# Designing an antibody Fv against PTS cellobiose transporter subunit IIB

The target is PTS cellobiose transporter subunit IIB from Bacillota, or possibly one domain of it.

Target sequence: MKKVLIICAAGMSSSLIAKKTTDFFKTKNVPIELDATTVSKAPQLIQRGDFDFYLVSPQAKMSYEGLAKEAEKMGLPIDNIPPQSYIPTEAGITSLAKQVFTQLKPQLQAEK

Starting Fv, numbered sequentially along each chain: VH: QVQLVQSGAELKKPGSSVKVSCKASGYNVEYFVINWVKQAPGQGLEWIGRIRIRHGWTHYNQDFKDKATLTVDKSTNTAYMELSSLRSEDTAVYYCARRYKRYFDDWGQGTLVTVSS VL: DIQMTQSPSTLSASVGDRVTITCKASENIDDHLSWYQQKPGKAPKLLIYGASTLQTGVPSRFSGSGSGTDFTLTISSLQPDDFATYYCGQLNPDSATFGQGTKVEVK

Modelled complex:
Amino acid sequence: MKKVLIICAAGMSSSLIAKKTTDFFKTKNVPIELDATTVSKAPQLIQRGDFDFYLVSPQAKMSYEGLAKEAEKMGLPIDNIPPQSYIPTEAGITSLAKQVFTQLKPQLQAEK
Amino acid sequence: QVQLVQSGAELKKPGSSVKVSCKASGYNVEYFVINWVKQAPGQGLEWIGRIRIRHGWTHYNQDFKDKATLTVDKSTNTAYMELSSLRSEDTAVYYCARRYKRYFDDWGQGTLVTVSS
Amino acid sequence: DIQMTQSPSTLSASVGDRVTITCKASENIDDHLSWYQQKPGKAPKLLIYGASTLQTGVPSRFSGSGSGTDFTLTISSLQPDDFATYYCGQLNPDSATFGQGTKVEVK
């Protein structure tokens, strides 16, 4: 199971998007799980090292540089979510899932 | 596939220096944090320090800060470790390893450095 | 610095034996413990991370347990390929420390 953490300024929509995208991967039998946290909690969670990929919501874009320094210290990738992927519609979730899968595909293939 | 390929064995005299290379390849190479580990003959593993390929950011074990210098060439994704003022106790196999989260998930094949008069 | 203490230093065993190796951390490291196998002339190889999660390709006869300061590596039925030296390790955000190693050798 590969784990992804969405880092956002506010909690509710990020948790919904994380759940919908996880459910999308579950229907495709892809072992990827998403969770969500806030910018203030993210540095400690990054330092724990329980996630394979970090995503910064559009509303938290100003925090990207500081979070990236923490993630890259652990050898982990981090990216911004485009606004069109941060919408809990079928199109938004599909776009976010594609971004996540593109990043994690090499790791999933190496483990086969 | 992630790979770390190290330079070949070195035979050195006391007082000289040596520069060991570790070429990284695979996915997410820009995020690689290369760590260096010493293993003296018949001994355990001792962490020397780490360097980020993307930025050249370093951090050293205090015991090695006056012995080892870590550098990177981003254009070739190659990390280097230079050991100065070599002494017989520097005889060891030196490994590079990639940090992922809280563990080393990939290791170079090792470079034997022998210091003898 | 976090110090890691392994026991035993050397263990003589036969094929089929259950082997248990312990590792103690000088302070709480949660489940941030990894186990490595090293055969003579070879680089260390990751076996277990997060105290109990097997790396891909590692046989199921290997298992890890523990949290906090006390951890164990277990080989349920030793195979000829398992004679090696085993290291525990922990990584802080910036640094790493290892146990002194446990050599598992033919009885």

All structures and outcomes here are computed predictions, and none has been confirmed by experiment.

## Mutant 1

With heavy-chain R102T and light-chain T56E, the binder is predicted to perform far worse than the incumbent, initially the starting design. Arg102, in CDR-H3, hydrogen-bonds to the backbone of target Gln47 and lies against Met74. The shorter threonine loses that bond and only grazes Met74. In CDR-L2, Glu56 loosens threonine's contact with target Glu111, so either replacement could be responsible.

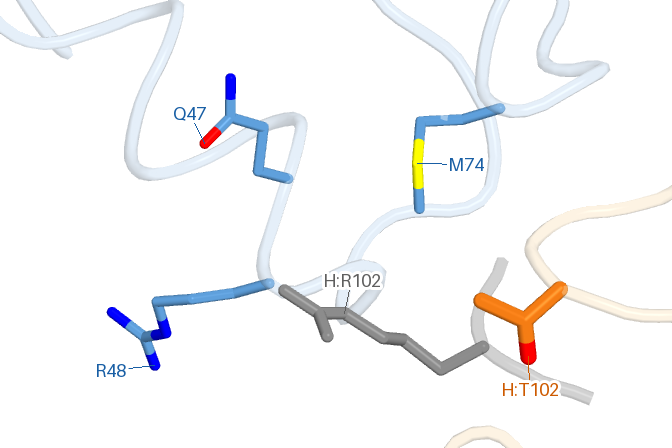
Heavy-chain R102T, with the old side chain gray, the new one orange, and target Gln47, Arg48 and Met74 blue. Only one of the repeated predictions is pictured each time, with dashes for its possible hydrogen bonds; the text counts only contacts that most of the models share.

## Mutant 2

Introducing heavy-chain R50K and light-chain P93G lowers predicted affinity. Position 50, in CDR-H2, only brushes target Lys73 either way, but glycine removes the contact between Pro93 of CDR-L3 and target Gln47 and may loosen the loop. Heavy-chain Tyr27 also shifts from target Gln107 toward Thr102 and Gln103. The incumbent stays.

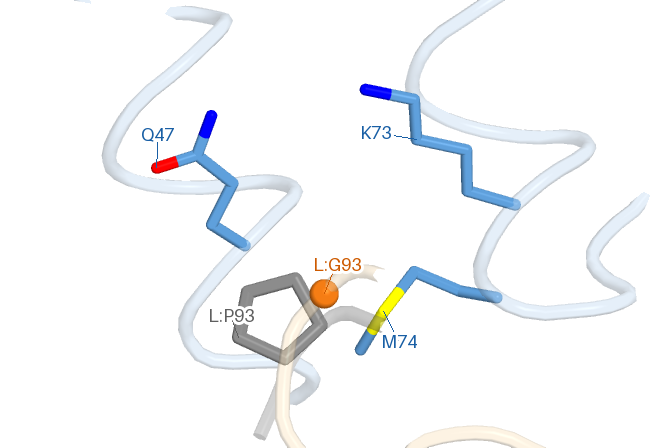
Light-chain P93G with target Gln47, Lys73 and Met74.

## Mutant 3

Heavy-chain K101P with R102Y sharply weakens predicted binding. Lys101 forms a salt bridge with target Asp52, rests against Gly49 and Leu76, and shares a backbone hydrogen bond with Met74. Proline has neither the charge nor a backbone NH, and Arg102 goes too. The mutant cannot be placed reliably on the target, so its contacts are unknown.

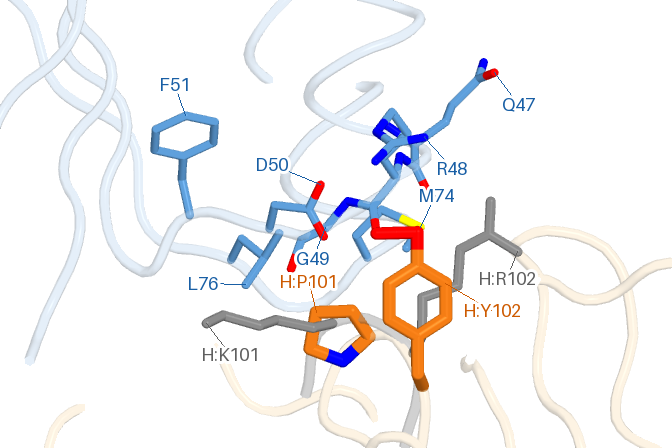
Heavy-chain K101P and R102Y with target Gln47, Arg48, Gly49, Met74 and Leu76.

## Mutant 4

With heavy-chain R99H and R102S in place, the binder falls far below the incumbent in the prediction. Both original CDR-H3 arginines lie against target Met74, and shorter side chains may fail to enclose it. No dependable binding geometry emerges to test that idea.

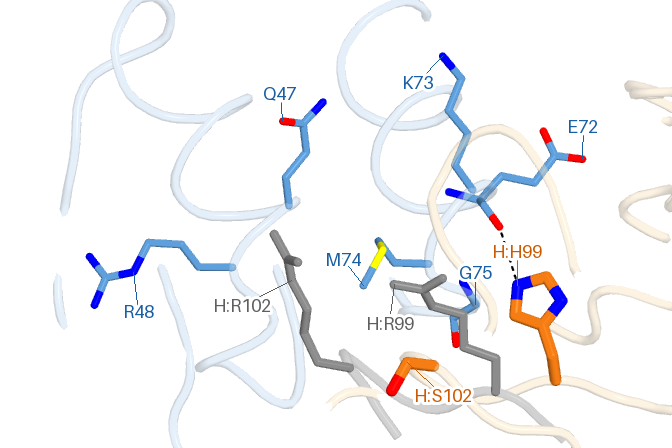
Heavy-chain R99H and R102S with target Gln47, Lys73 and Met74.

## Mutant 5

The mutant carrying heavy-chain R102G and light-chain H32A is dropped, with much poorer predicted binding. His32, in CDR-L1, contacts target Arg48 and hydrogen-bonds to its backbone, next to where Arg102 holds Gln47. Glycine and alanine offer no polar side chains for this helical stretch, which may be why the modelled placement becomes uncertain.

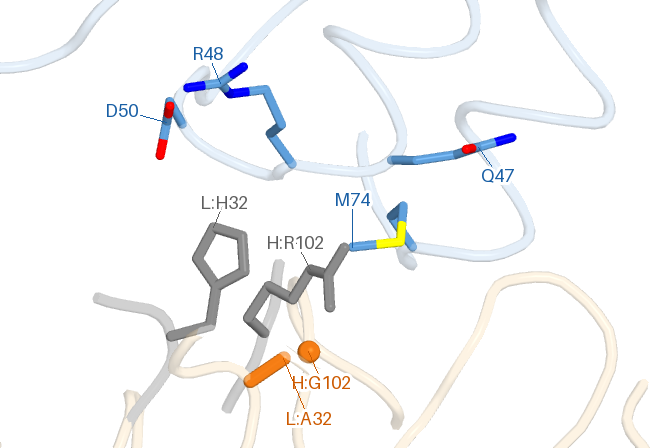
Heavy-chain R102G and light-chain H32A with target Gln47, Arg48 and Met74.

## Mutant 6

For heavy-chain Y31E with light-chain P93Y, expected affinity is far lower than the incumbent's. Tyr31, in CDR-H1, covers target Glu72, Leu76 and Pro77 and hydrogen-bonds to the Ile78 backbone. Glutamate trades that ring for a charge near an acidic residue, while tyrosine at 93 adds bulk by target Gln47. Either could hurt, and no trustworthy complex results.

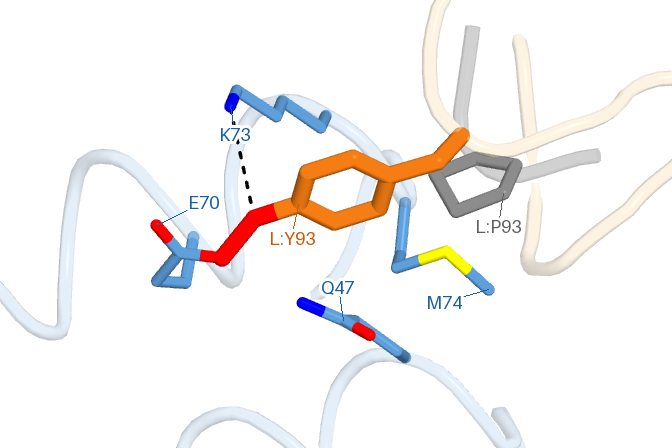
Light-chain P93Y with target Gln47, Lys73 and Met74.

## Mutant 7

Heavy-chain V33I is predicted to perform far worse than the incumbent. Val33, in CDR-H1, only skims target Glu72, Lys73 and Gly75, yet one extra carbon leaves the binder without a reliable placement. The space may be too tight for isoleucine, though such light contacts do not explain so large a loss.

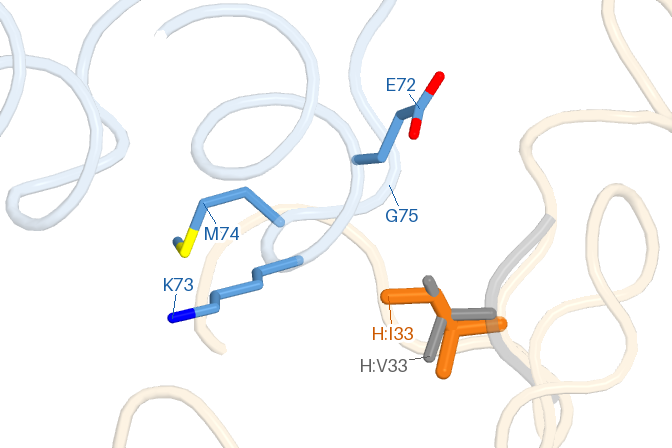
Heavy-chain V33I with target Glu72, Lys73, Met74 and Gly75.

## Mutant 8

Introducing heavy-chain R52D and light-chain D31N raises predicted affinity, and both are carried forward in a new incumbent. Arg52, in CDR-H2, gives up a salt bridge with target Glu72, and the aspartate finds no lasting partner. Light-chain position 31 has none before or after. The contacts do not explain the gain, but that salt bridge appears dispensable.

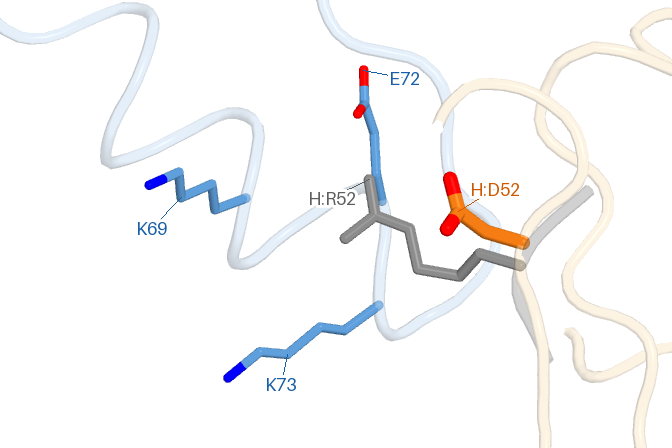
Heavy-chain R52D with target Lys69, Glu72 and Lys73.

## Mutant 9

Heavy-chain Y31E with Y100H greatly weakens modelled binding. Glu31 keeps target Pro77 but loses Glu72 and Leu76. Tyr100, in CDR-H3, hydrogen-bonds to target Asp52 and Gln107 and leans on Leu76, whereas histidine loses the bonds and makes only glancing contact. Heavy-chain Asn28 also releases target Gln103. Uncovering the target's Leu76 loop is a plausible cause.

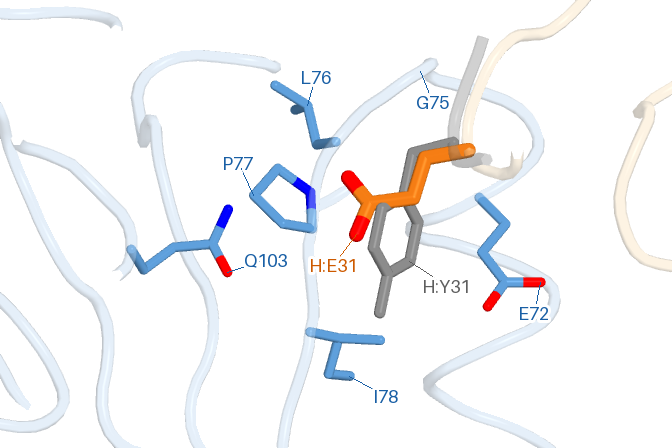
Heavy-chain Y31E with target Glu72, Leu76 and Pro77.

## Mutant 10

With heavy-chain R102H and light-chain S95G, the binder roughly matches the incumbent in the prediction, and neither replacement is kept. His102 retains Met74 on the target and hydrogen-bonds to the backbones of Gln47 and Arg48. Position 95, in CDR-L3, has no stable contact either way. This suggests that position 102 needs a suitably placed donor and some bulk more than arginine's charge.

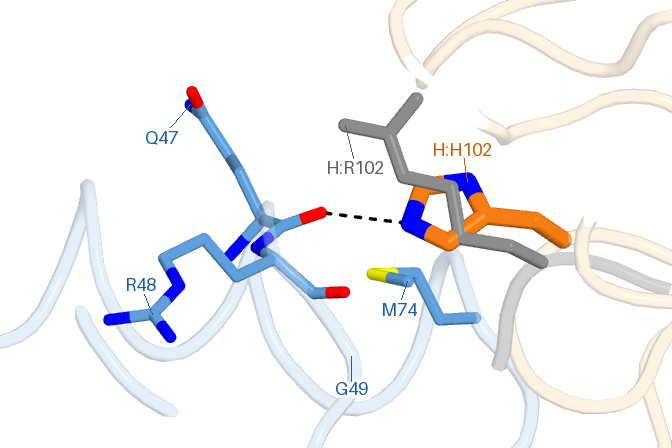
Heavy-chain R102H with target Gln47, Arg48 and Met74.

## Mutant 11

Heavy-chain N28T brings no clear predicted gain or loss, so the incumbent stays. Asn28, in CDR-H1, hydrogen-bonds to target Gln103, which threonine only just reaches. The bond seems to add little, perhaps because water can satisfy these polar groups equally well.

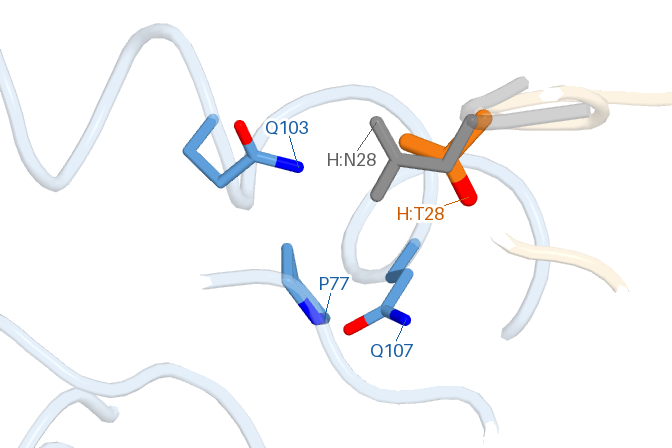
Heavy-chain N28T with target Pro77, Gln103 and Gln107.

## Mutant 12

For heavy-chain Y27V with H55Y, computed affinity is lower than the incumbent's. Tyr27, in CDR-H1, now hydrogen-bonds to target Thr102 and Gln103 and lies along Gln103 and Pro106. Valine keeps only Pro106. In CDR-H2, Tyr55 rests against target Glu72 without the hydrogen bond that histidine makes. Polar contacts vanish at both sites, so the cost cannot be assigned to one.

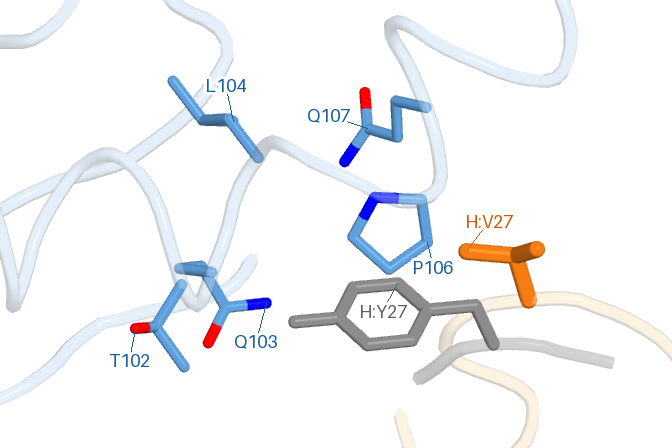
Heavy-chain Y27V with target Thr102, Gln103 and Pro106.

## Mutant 13

The heavy-chain Y27Q and Y100N mutant is predicted to perform far worse than the incumbent. Gln27 keeps only target Pro106, and Asn100 loses the bonds to target Asp52 and Gln107 while scarcely reaching Leu76. Heavy-chain Tyr31 and Lys101 also lose contacts, and new ones at Val33 and Arg50 do not compensate. Polarity alone seems a poor substitute for tyrosine's reach and flat surface.

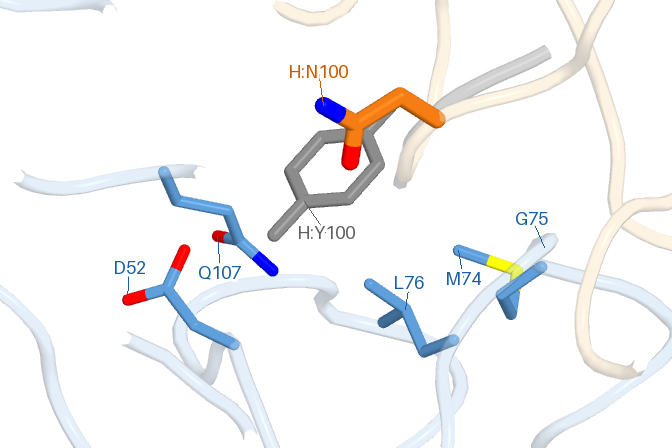
Heavy-chain Y100N with target Asp52, Leu76 and Gln107.

## Mutant 14

Introducing heavy-chain H55R and light-chain N92T increases predicted affinity, and both pass into the new incumbent. Where His55 hydrogen-bonds to target Glu72, the longer, positive arginine forms salt bridges with Glu65 and Glu72 along the helix. Position 92, in CDR-L3, makes no persistent contact in either form. Arg55 is the likelier contributor, although it is not tested alone.

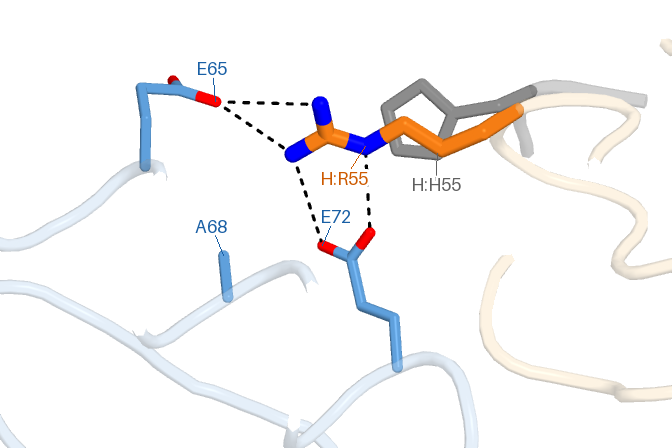
Heavy-chain H55R with target Glu65, Ala68 and Glu72.

## Mutant 15

Heavy-chain D52E improves predicted binding and is kept. Both acids sit close to the like-charged target Glu72, but the longer glutamate also settles against Lys73, as heavy-chain Val33 now does. A closer fit around Lys73 probably accounts for the gain, since Glu52 forms no salt bridge.

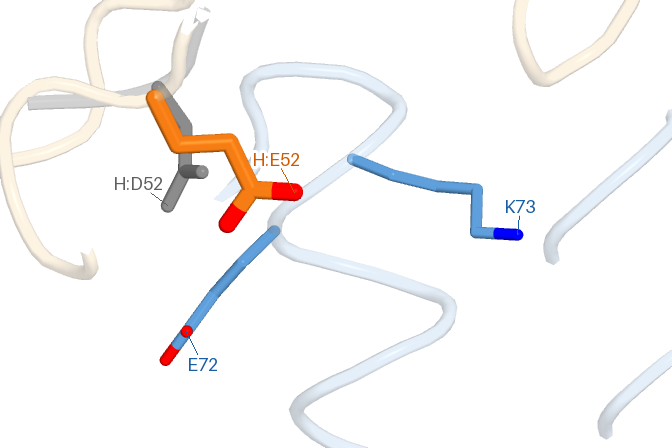
Heavy-chain D52E with target Glu72 and Lys73.

## The final design and what the target wants

Mutant 15 is the best design overall, predicted to bind far better than the start through a confidently modelled interface. It differs by heavy-chain R52E and H55R and light-chain D31N and N92T.

Final sequence: VH: QVQLVQSGAELKKPGSSVKVSCKASGYNVEYFVINWVKQAPGQGLEWIGRIEIRRGWTHYNQDFKDKATLTVDKSTNTAYMELSSLRSEDTAVYYCARRYKRYFDDWGQGTLVTVSS VL: DIQMTQSPSTLSASVGDRVTITCKASENIDNHLSWYQQKPGKAPKLLIYGASTLQTGVPSRFSGSGSGTDFTLTISSLQPDDFATYYCGQLTPDSATFGQGTKVEVK

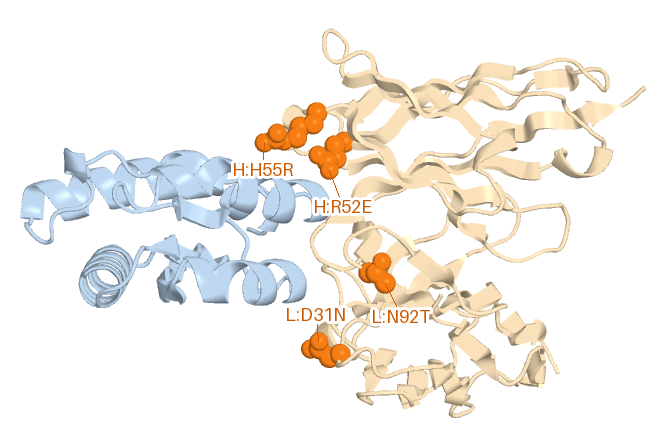
The final complex, with the target pale blue, the binder pale orange, and side chains that differ from the start as orange spheres.

The predictions favor keeping CDR-H3 wrapped around target Met74 and Leu76. That means heavy-chain Arg99 against Met74, Tyr100 and Lys101 reaching target Asp52, and arginine or histidine at 102 bonding to the Gln47 backbone. They also favor heavy-chain tyrosines at 27 and 31, with light-chain His32 and Pro93 beside target Arg48 and Gln47. Support for these positions comes from paired replacements.

Along the target helix bearing Glu65, Glu72 and Lys73, the predictions favor arginine at heavy-chain 55 and glutamate at 52. The salt bridges from heavy-chain Arg54 to Glu72 and light-chain Asp94 to Lys73 remain but are untested, and heavy-chain 28 tolerates threonine. The changes to avoid, by these predictions, are isoleucine at heavy-chain 33, very small side chains at 102, proline at 101, and smaller substitutes for the interface tyrosines.